Target, a colicin immunity domain-containing protein from Luteimonas: MSRELEEYIDLIDEYLSSSIDSSHFCNRFIAKFKLAAELPEHEFSILDQLFSDADCFTEDQGLIASNPELYINADQLKERAAEALAALVKEAG

Starting nanobody, numbered sequentially along the chain: QVQLQESGGGLVQAGGSLRLSCAASGNTFNIHHMGWYRQAPGKEREFVAAIVLDVATSYADSVKGRFTISRDNAKNTVYLQMNSLKPEDTAVYYCASHALRYWGQGTQVTVSS

The two are predicted to dock like this:
């Protein structure tokens, strides 16, 4: 497992353990992914989907109410991060 | 520190079922994902199944449809229900946690033909 992939897994673990909240997770994840190094295609695809999910995250209830198919809340984001982690550990193993 | 303890292994005839348990103890507050791996004699350890939180799961293709991973949050225990067992499933089964940082000692599963 590459050091870069381990760093993503650790960040997702921090979020799933509630060591950081959804907003801090999104900020750190998006910033890290924009600087992405070379990852294998399958791991990149998993993280790219989570990047899209993080982009759709908002705490603004007005945006969620007006565009519920475009935005996701914190509970949904945690589910997406858990799905990403389950897929990443399958690919690493 | 987390300690993982597998149980439930044994000898079973092909077509039979077993349920493995992996109990986590110690500083278990932050355990968010657990997985099962197996190693047959002379082979590399391979991924079997993983569960993240209590809803997101993944399975090796060779066990899909036959094995089910589940979690009891109250007990910090993860289960692997193994149905329709084949001789090829014979291996030592290990559970792992924290991005594979913690491993149990393993439990032997032997499937006779």

All structures and changes in binding described here were predicted by computation, and none was checked by experiment.

## Step 1: N30M

N30M, in the binder's CDR1, was computed to be unfavorable. Asn30 had rested against the target's Ser17, whereas the methionine variant could not be placed reliably on the target. A short polar side chain may suit that serine better than a long hydrophobic one. The starting design remained the parent sequence.

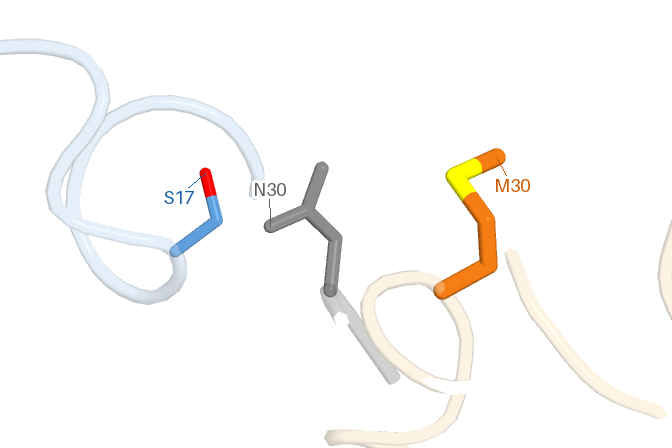
N30M near the target's Ser17, with the old side chain in gray, the new one in orange and the target in blue. These views use one predicted model apiece and draw its polar contacts as dashes; the description keeps to bonds found in a majority of the models.

## Step 2: L53G

The CDR2 substitution L53G was also computed to be unfavorable, and was dropped. Leu53 had lain against the target's Leu16 and Ala82, and with glycine there was no dependable model of the complex. Removing the side chain presumably cost useful hydrophobic contact.

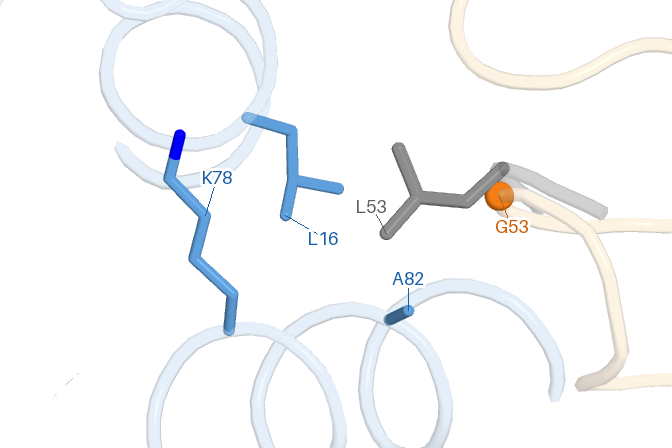
L53G, overlaid on the earlier design's pose, with target residues Leu16, Lys78 and Ala82.

## Step 3: H32N

In CDR1, H32N was computed to be favorable. His32 had touched the target's Asp13, Leu16 and Ser17 without hydrogen bonding. Asn32 kept the Leu16 contact and formed hydrogen bonds to Asp13, including its backbone, and to Ser17. A compact amide can both donate and accept such bonds, which probably suited this polar patch.

Elsewhere, the binder's Ala50 met the target's Val89, its Leu100 met Met1, and its Arg101 formed a salt bridge with Glu6. The variant became the parent sequence.

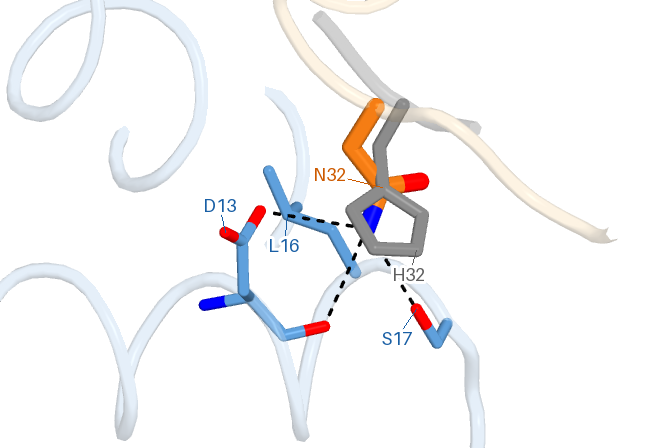
H32N with target residues Asp13, Leu16 and Ser17.

## Step 4: L53V

The effect of L53V was computed to be strongly unfavorable. The binder again had no trustworthy placement, so nothing could be said about what replaced leucine's contacts with the target's Leu16 and Ala82. Valine is hydrophobic too, but shorter and branched closer to the backbone. Together with the glycine result, this suggested that leucine's reach mattered, and Leu53 stayed.

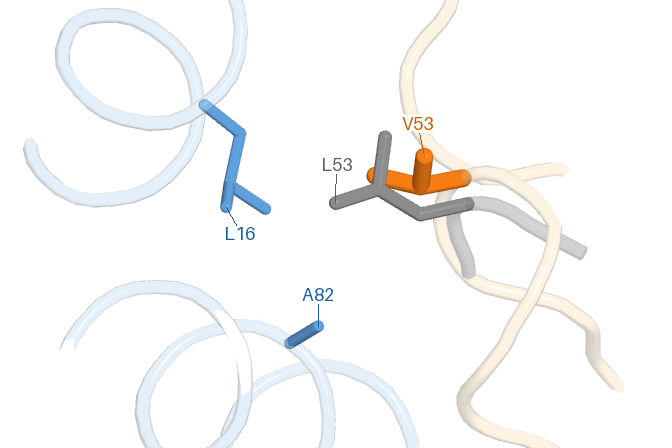
L53V with target residues Leu16 and Ala82.

## Step 5: H33T

H33T, in CDR1, was computed to be favorable and was carried forward. His33 had hydrogen bonded to the target's Asp13 and pressed against Leu85 and Val89, while Thr33 only grazed the latter two. The binder also lost the contacts that Ala50, Leu100 and Arg101 had gained in step 3.

These losses did not explain the improvement. A smaller residue may simply have been easier to accommodate than the histidine ring.

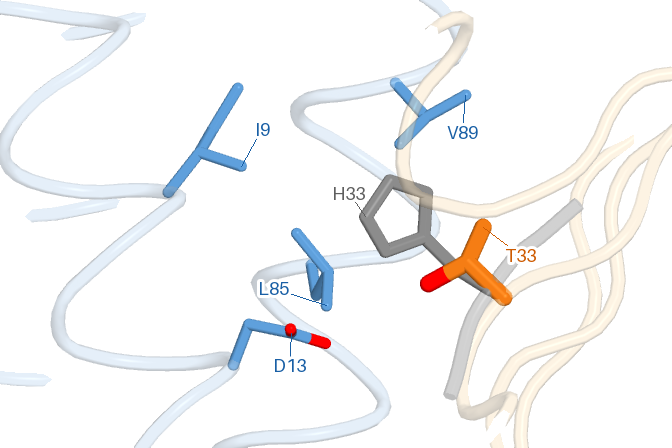
H33T with target residues Ile9, Asp13, Leu85 and Val89.

## Step 6: V52T

For V52T in CDR2, the change was computed to be strongly unfavorable. Val52 had nestled against Ala82, Leu85 and Ala86 on a target helix, and the threonine variant gave no convincing bound arrangement. The two residues have nearly the same shape, so the likely problem was putting a hydroxyl in place of a methyl group on a nonpolar surface. Valine was retained.

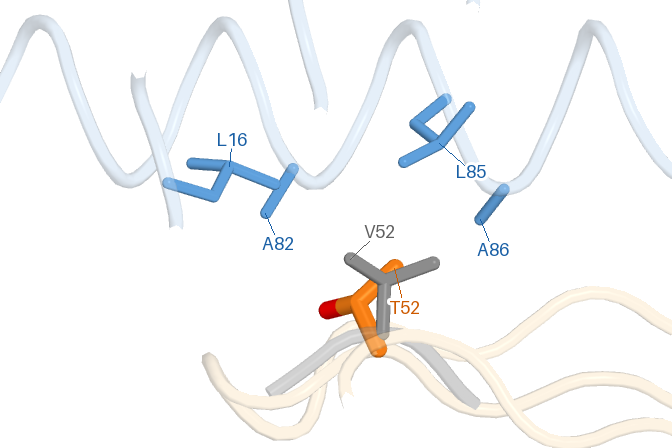
V52T, overlaid on the earlier design's pose, with target residues Leu16, Ala82, Leu85 and Ala86.

## Step 7: S58T

S58T, further along CDR2, was computed to be unfavorable. Ser58 had contacted the target's Ala86 and Lys90 and hydrogen bonded to the Ala86 backbone. Thr58 touched the same residues but lost the hydrogen bond, perhaps because its extra methyl group turned the hydroxyl away. The parent sequence kept serine.

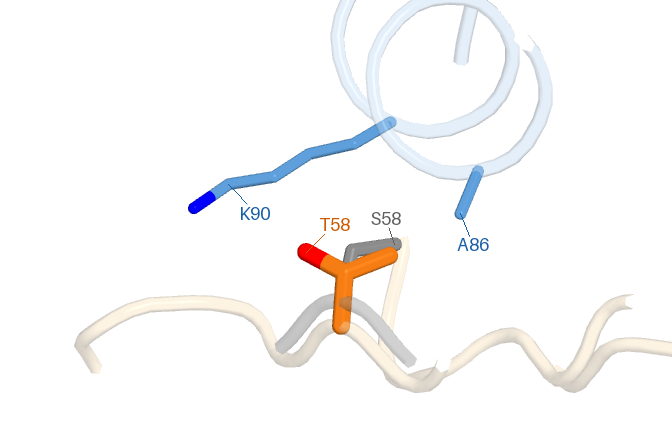
S58T with target residues Ala86 and Lys90.

## Step 8: V55L

The substitution V55L in CDR2 was computed to be favorable. Val55 had only brushed the target's Ala82, whereas Leu55 settled against Lys78, Glu79 and Ala82. Lysine and glutamate have nonpolar stems beneath their charged tips, and the longer leucine plausibly took advantage of these. Although the binder's Leu53 lost its own contact with Ala82, this variant became the parent sequence.

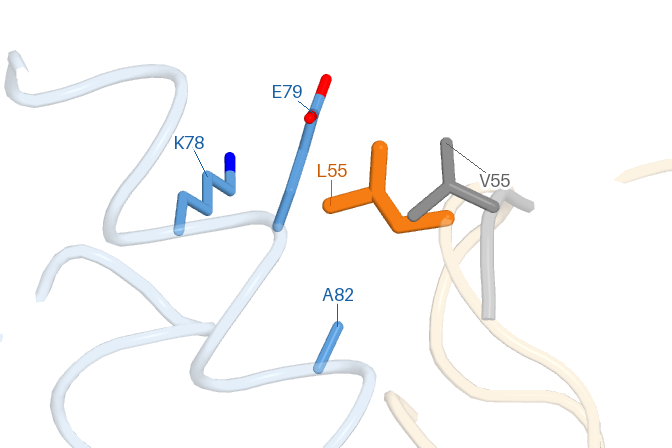
V55L with target residues Lys78, Glu79 and Ala82.

## Step 9: N32Y

N32Y was computed to be strongly unfavorable, and was discarded. Tyr32 still touched the target's Asp13 and Ser17, but it lost asparagine's hydrogen bonds to them and the contact with Leu16. The large ring probably could not position its hydroxyl where the small amide had been.

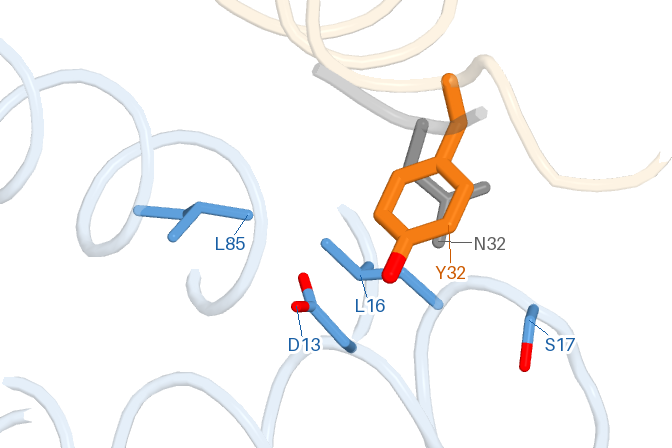
N32Y with target residues Asp13, Leu16, Ser17 and Leu85.

## Step 10: T57K

In CDR2, T57K was computed to be essentially neutral. Threonine and lysine alike made only glancing contact with the target's Ala86, so the added length and positive charge apparently found no partner. The parent sequence was left unchanged.

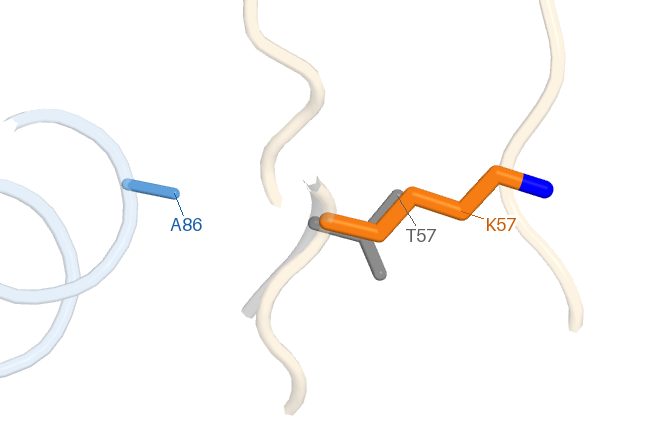
T57K with the target's Ala86.

## Step 11: N32G

Removing a side chain with N32G was computed to be unfavorable. Gly32 made no persistent contact with the target, giving up the hydrogen bonds to Asp13 and Ser17 and the contact with Leu16. This suggested that asparagine contributed through its own interactions, beyond being smaller than histidine. Asn32 stayed.

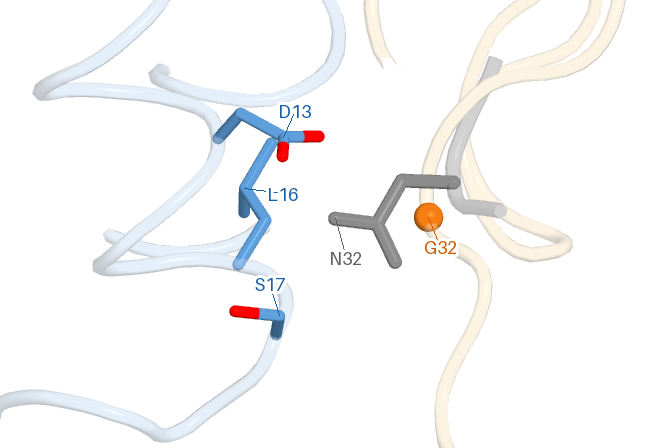
N32G with target residues Asp13, Leu16 and Ser17.

## Step 12: L100G

L100G, in CDR3, was computed to be favorable and entered the parent sequence. Neither Leu100 nor Gly100 had a lasting contact with the target at this stage, so direct interactions did not account for the gain. Glycine might have let the loop adopt a more suitable shape, but that was only a possibility.

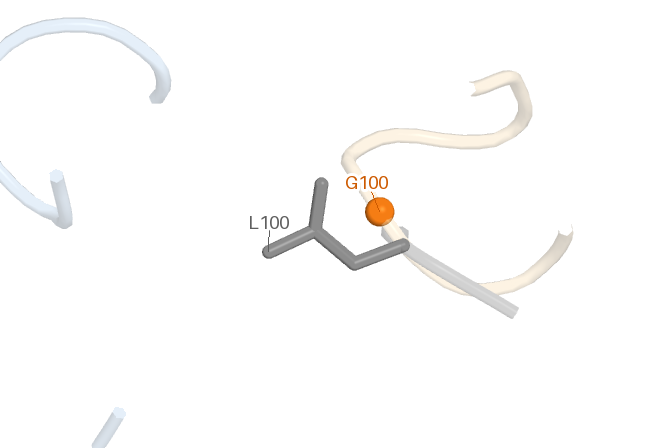
L100G, with no target residue close enough to be drawn.

## Step 13: N32Q

The conservative substitution N32Q was computed to be unfavorable. Gln32 lay against the target's Asp13, Leu16 and Ser17 but made none of asparagine's hydrogen bonds. It carries the same amide on a chain one methylene longer, which suggested that the exact placement of that group was important. Asparagine was kept.

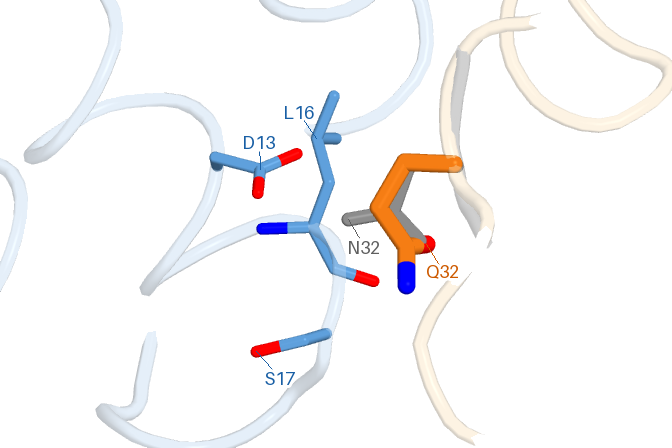
N32Q with target residues Asp13, Leu16 and Ser17.

## Step 14: L55Y

With L55Y, binding was computed to be about unchanged. Tyr55 held on to the target's Glu79 and Ala82 but lost leucine's contact with Lys78. The aromatic ring seemed to offer a comparable nonpolar surface, and with no clear gain the parent sequence retained Leu55.

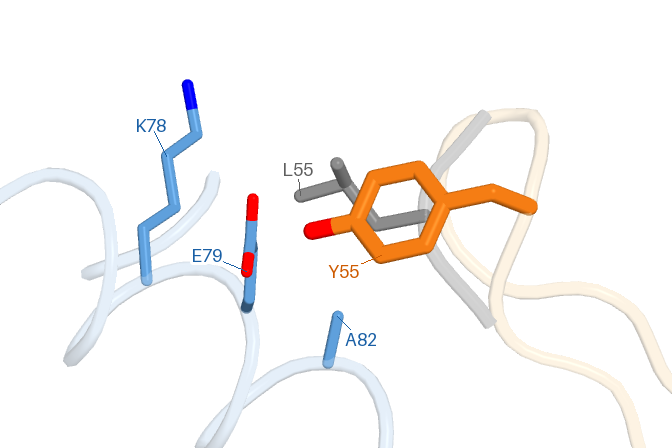
L55Y with target residues Lys78, Glu79 and Ala82.

## Step 15: T33N

T33N was computed to be unfavorable and was not adopted. Thr33 had skimmed the target's Leu85 and Val89, while Asn33 sat more firmly against Leu85 alone. Pressing a polar amide onto leucine may have been costly. As with histidine, closer contact from this position did not bring better predicted binding.

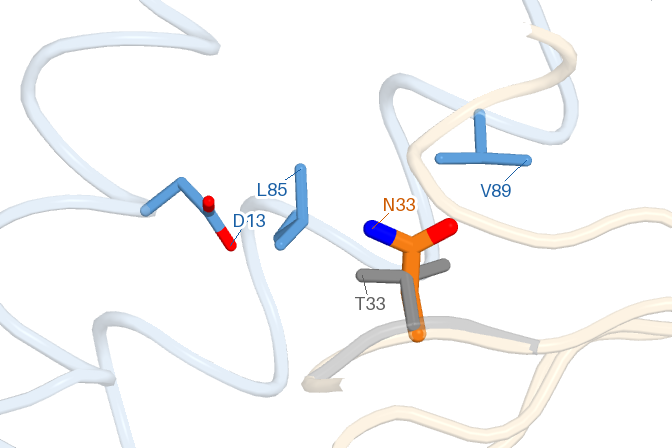
T33N with target residues Asp13, Leu85 and Val89.

## Step 16: L55Q

L55Q was computed to be strongly unfavorable, so Leu55 stayed. Leucine had covered the target's Lys78, Glu79 and Ala82, but Gln55 did not stay in contact with the target. The binder's Leu53 regained Ala82, which evidently did not compensate. Across valine, leucine, tyrosine and glutamine, position 55 appeared to need both reach and a substantial nonpolar surface.

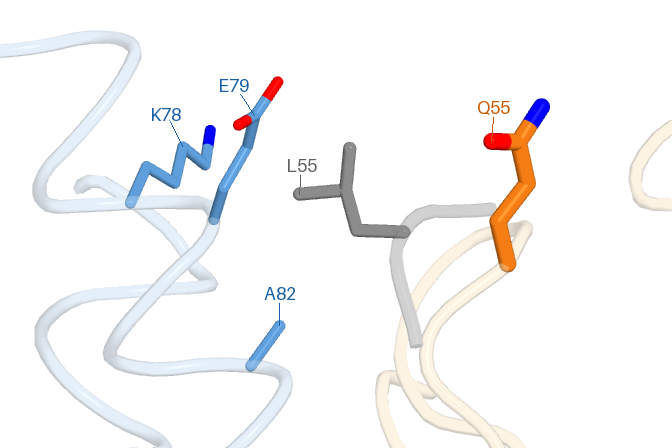
L55Q with target residues Lys78, Glu79 and Ala82.

## The resulting design

The best design carried H32N, H33T, V55L and L100G. Together these were computed to be strongly favorable relative to the start, and the interface was modelled with confidence.

Final sequence: QVQLQESGGGLVQAGGSLRLSCAASGNTFNINTMGWYRQAPGKEREFVAAIVLDLATSYADSVKGRFTISRDNAKNTVYLQMNSLKPEDTAVYYCASHAGRYWGQGTQVTVSS

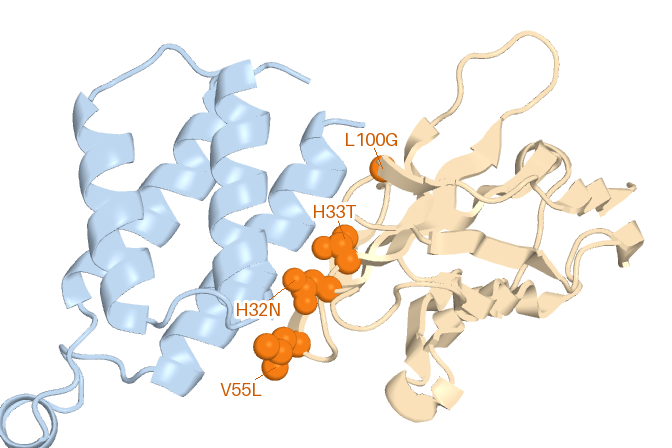
The whole final complex, with the target in pale blue, the binder in pale orange and side chains that differ from the start as orange spheres.

## What the target wanted from a binder

At the target's Asp13 and Ser17, the predictions favored a short amide placed for hydrogen bonding. Asparagine at binder position 32 outperformed histidine, tyrosine, glycine and glutamine. Nearby, they preferred Asn30 to methionine, and the lightly engaged Thr33 to histidine or asparagine.

Along the target's Leu16 and its helix from Lys78 to Ala86, they favored nonpolar CDR2 side chains of sufficient length: Val52, Leu53, and leucine or tyrosine at 55. The binder's Ser58 added a hydrogen bond to the Ala86 backbone that threonine did not reproduce. Position 57 tolerated lysine, and glycine was preferred to leucine at 100 for unclear reasons.

Other contacts in the final model were never tested by substitution. The binder's Phe47 lay against the target's Val89, Lys90 and Gly93, its Ala50 against Val89, and its Ala56 against Ala82 and Glu83. The target's Lys90 formed a hydrogen bond with the backbone of the binder's Tyr59 and a salt bridge with its Asp61, while the binder's Arg101 paired with the target's Asp10.

The predictions weighed most heavily against a polar replacement at binder position 52 or 55, shortening Leu53 to valine, and a bulky tyrosine at 32.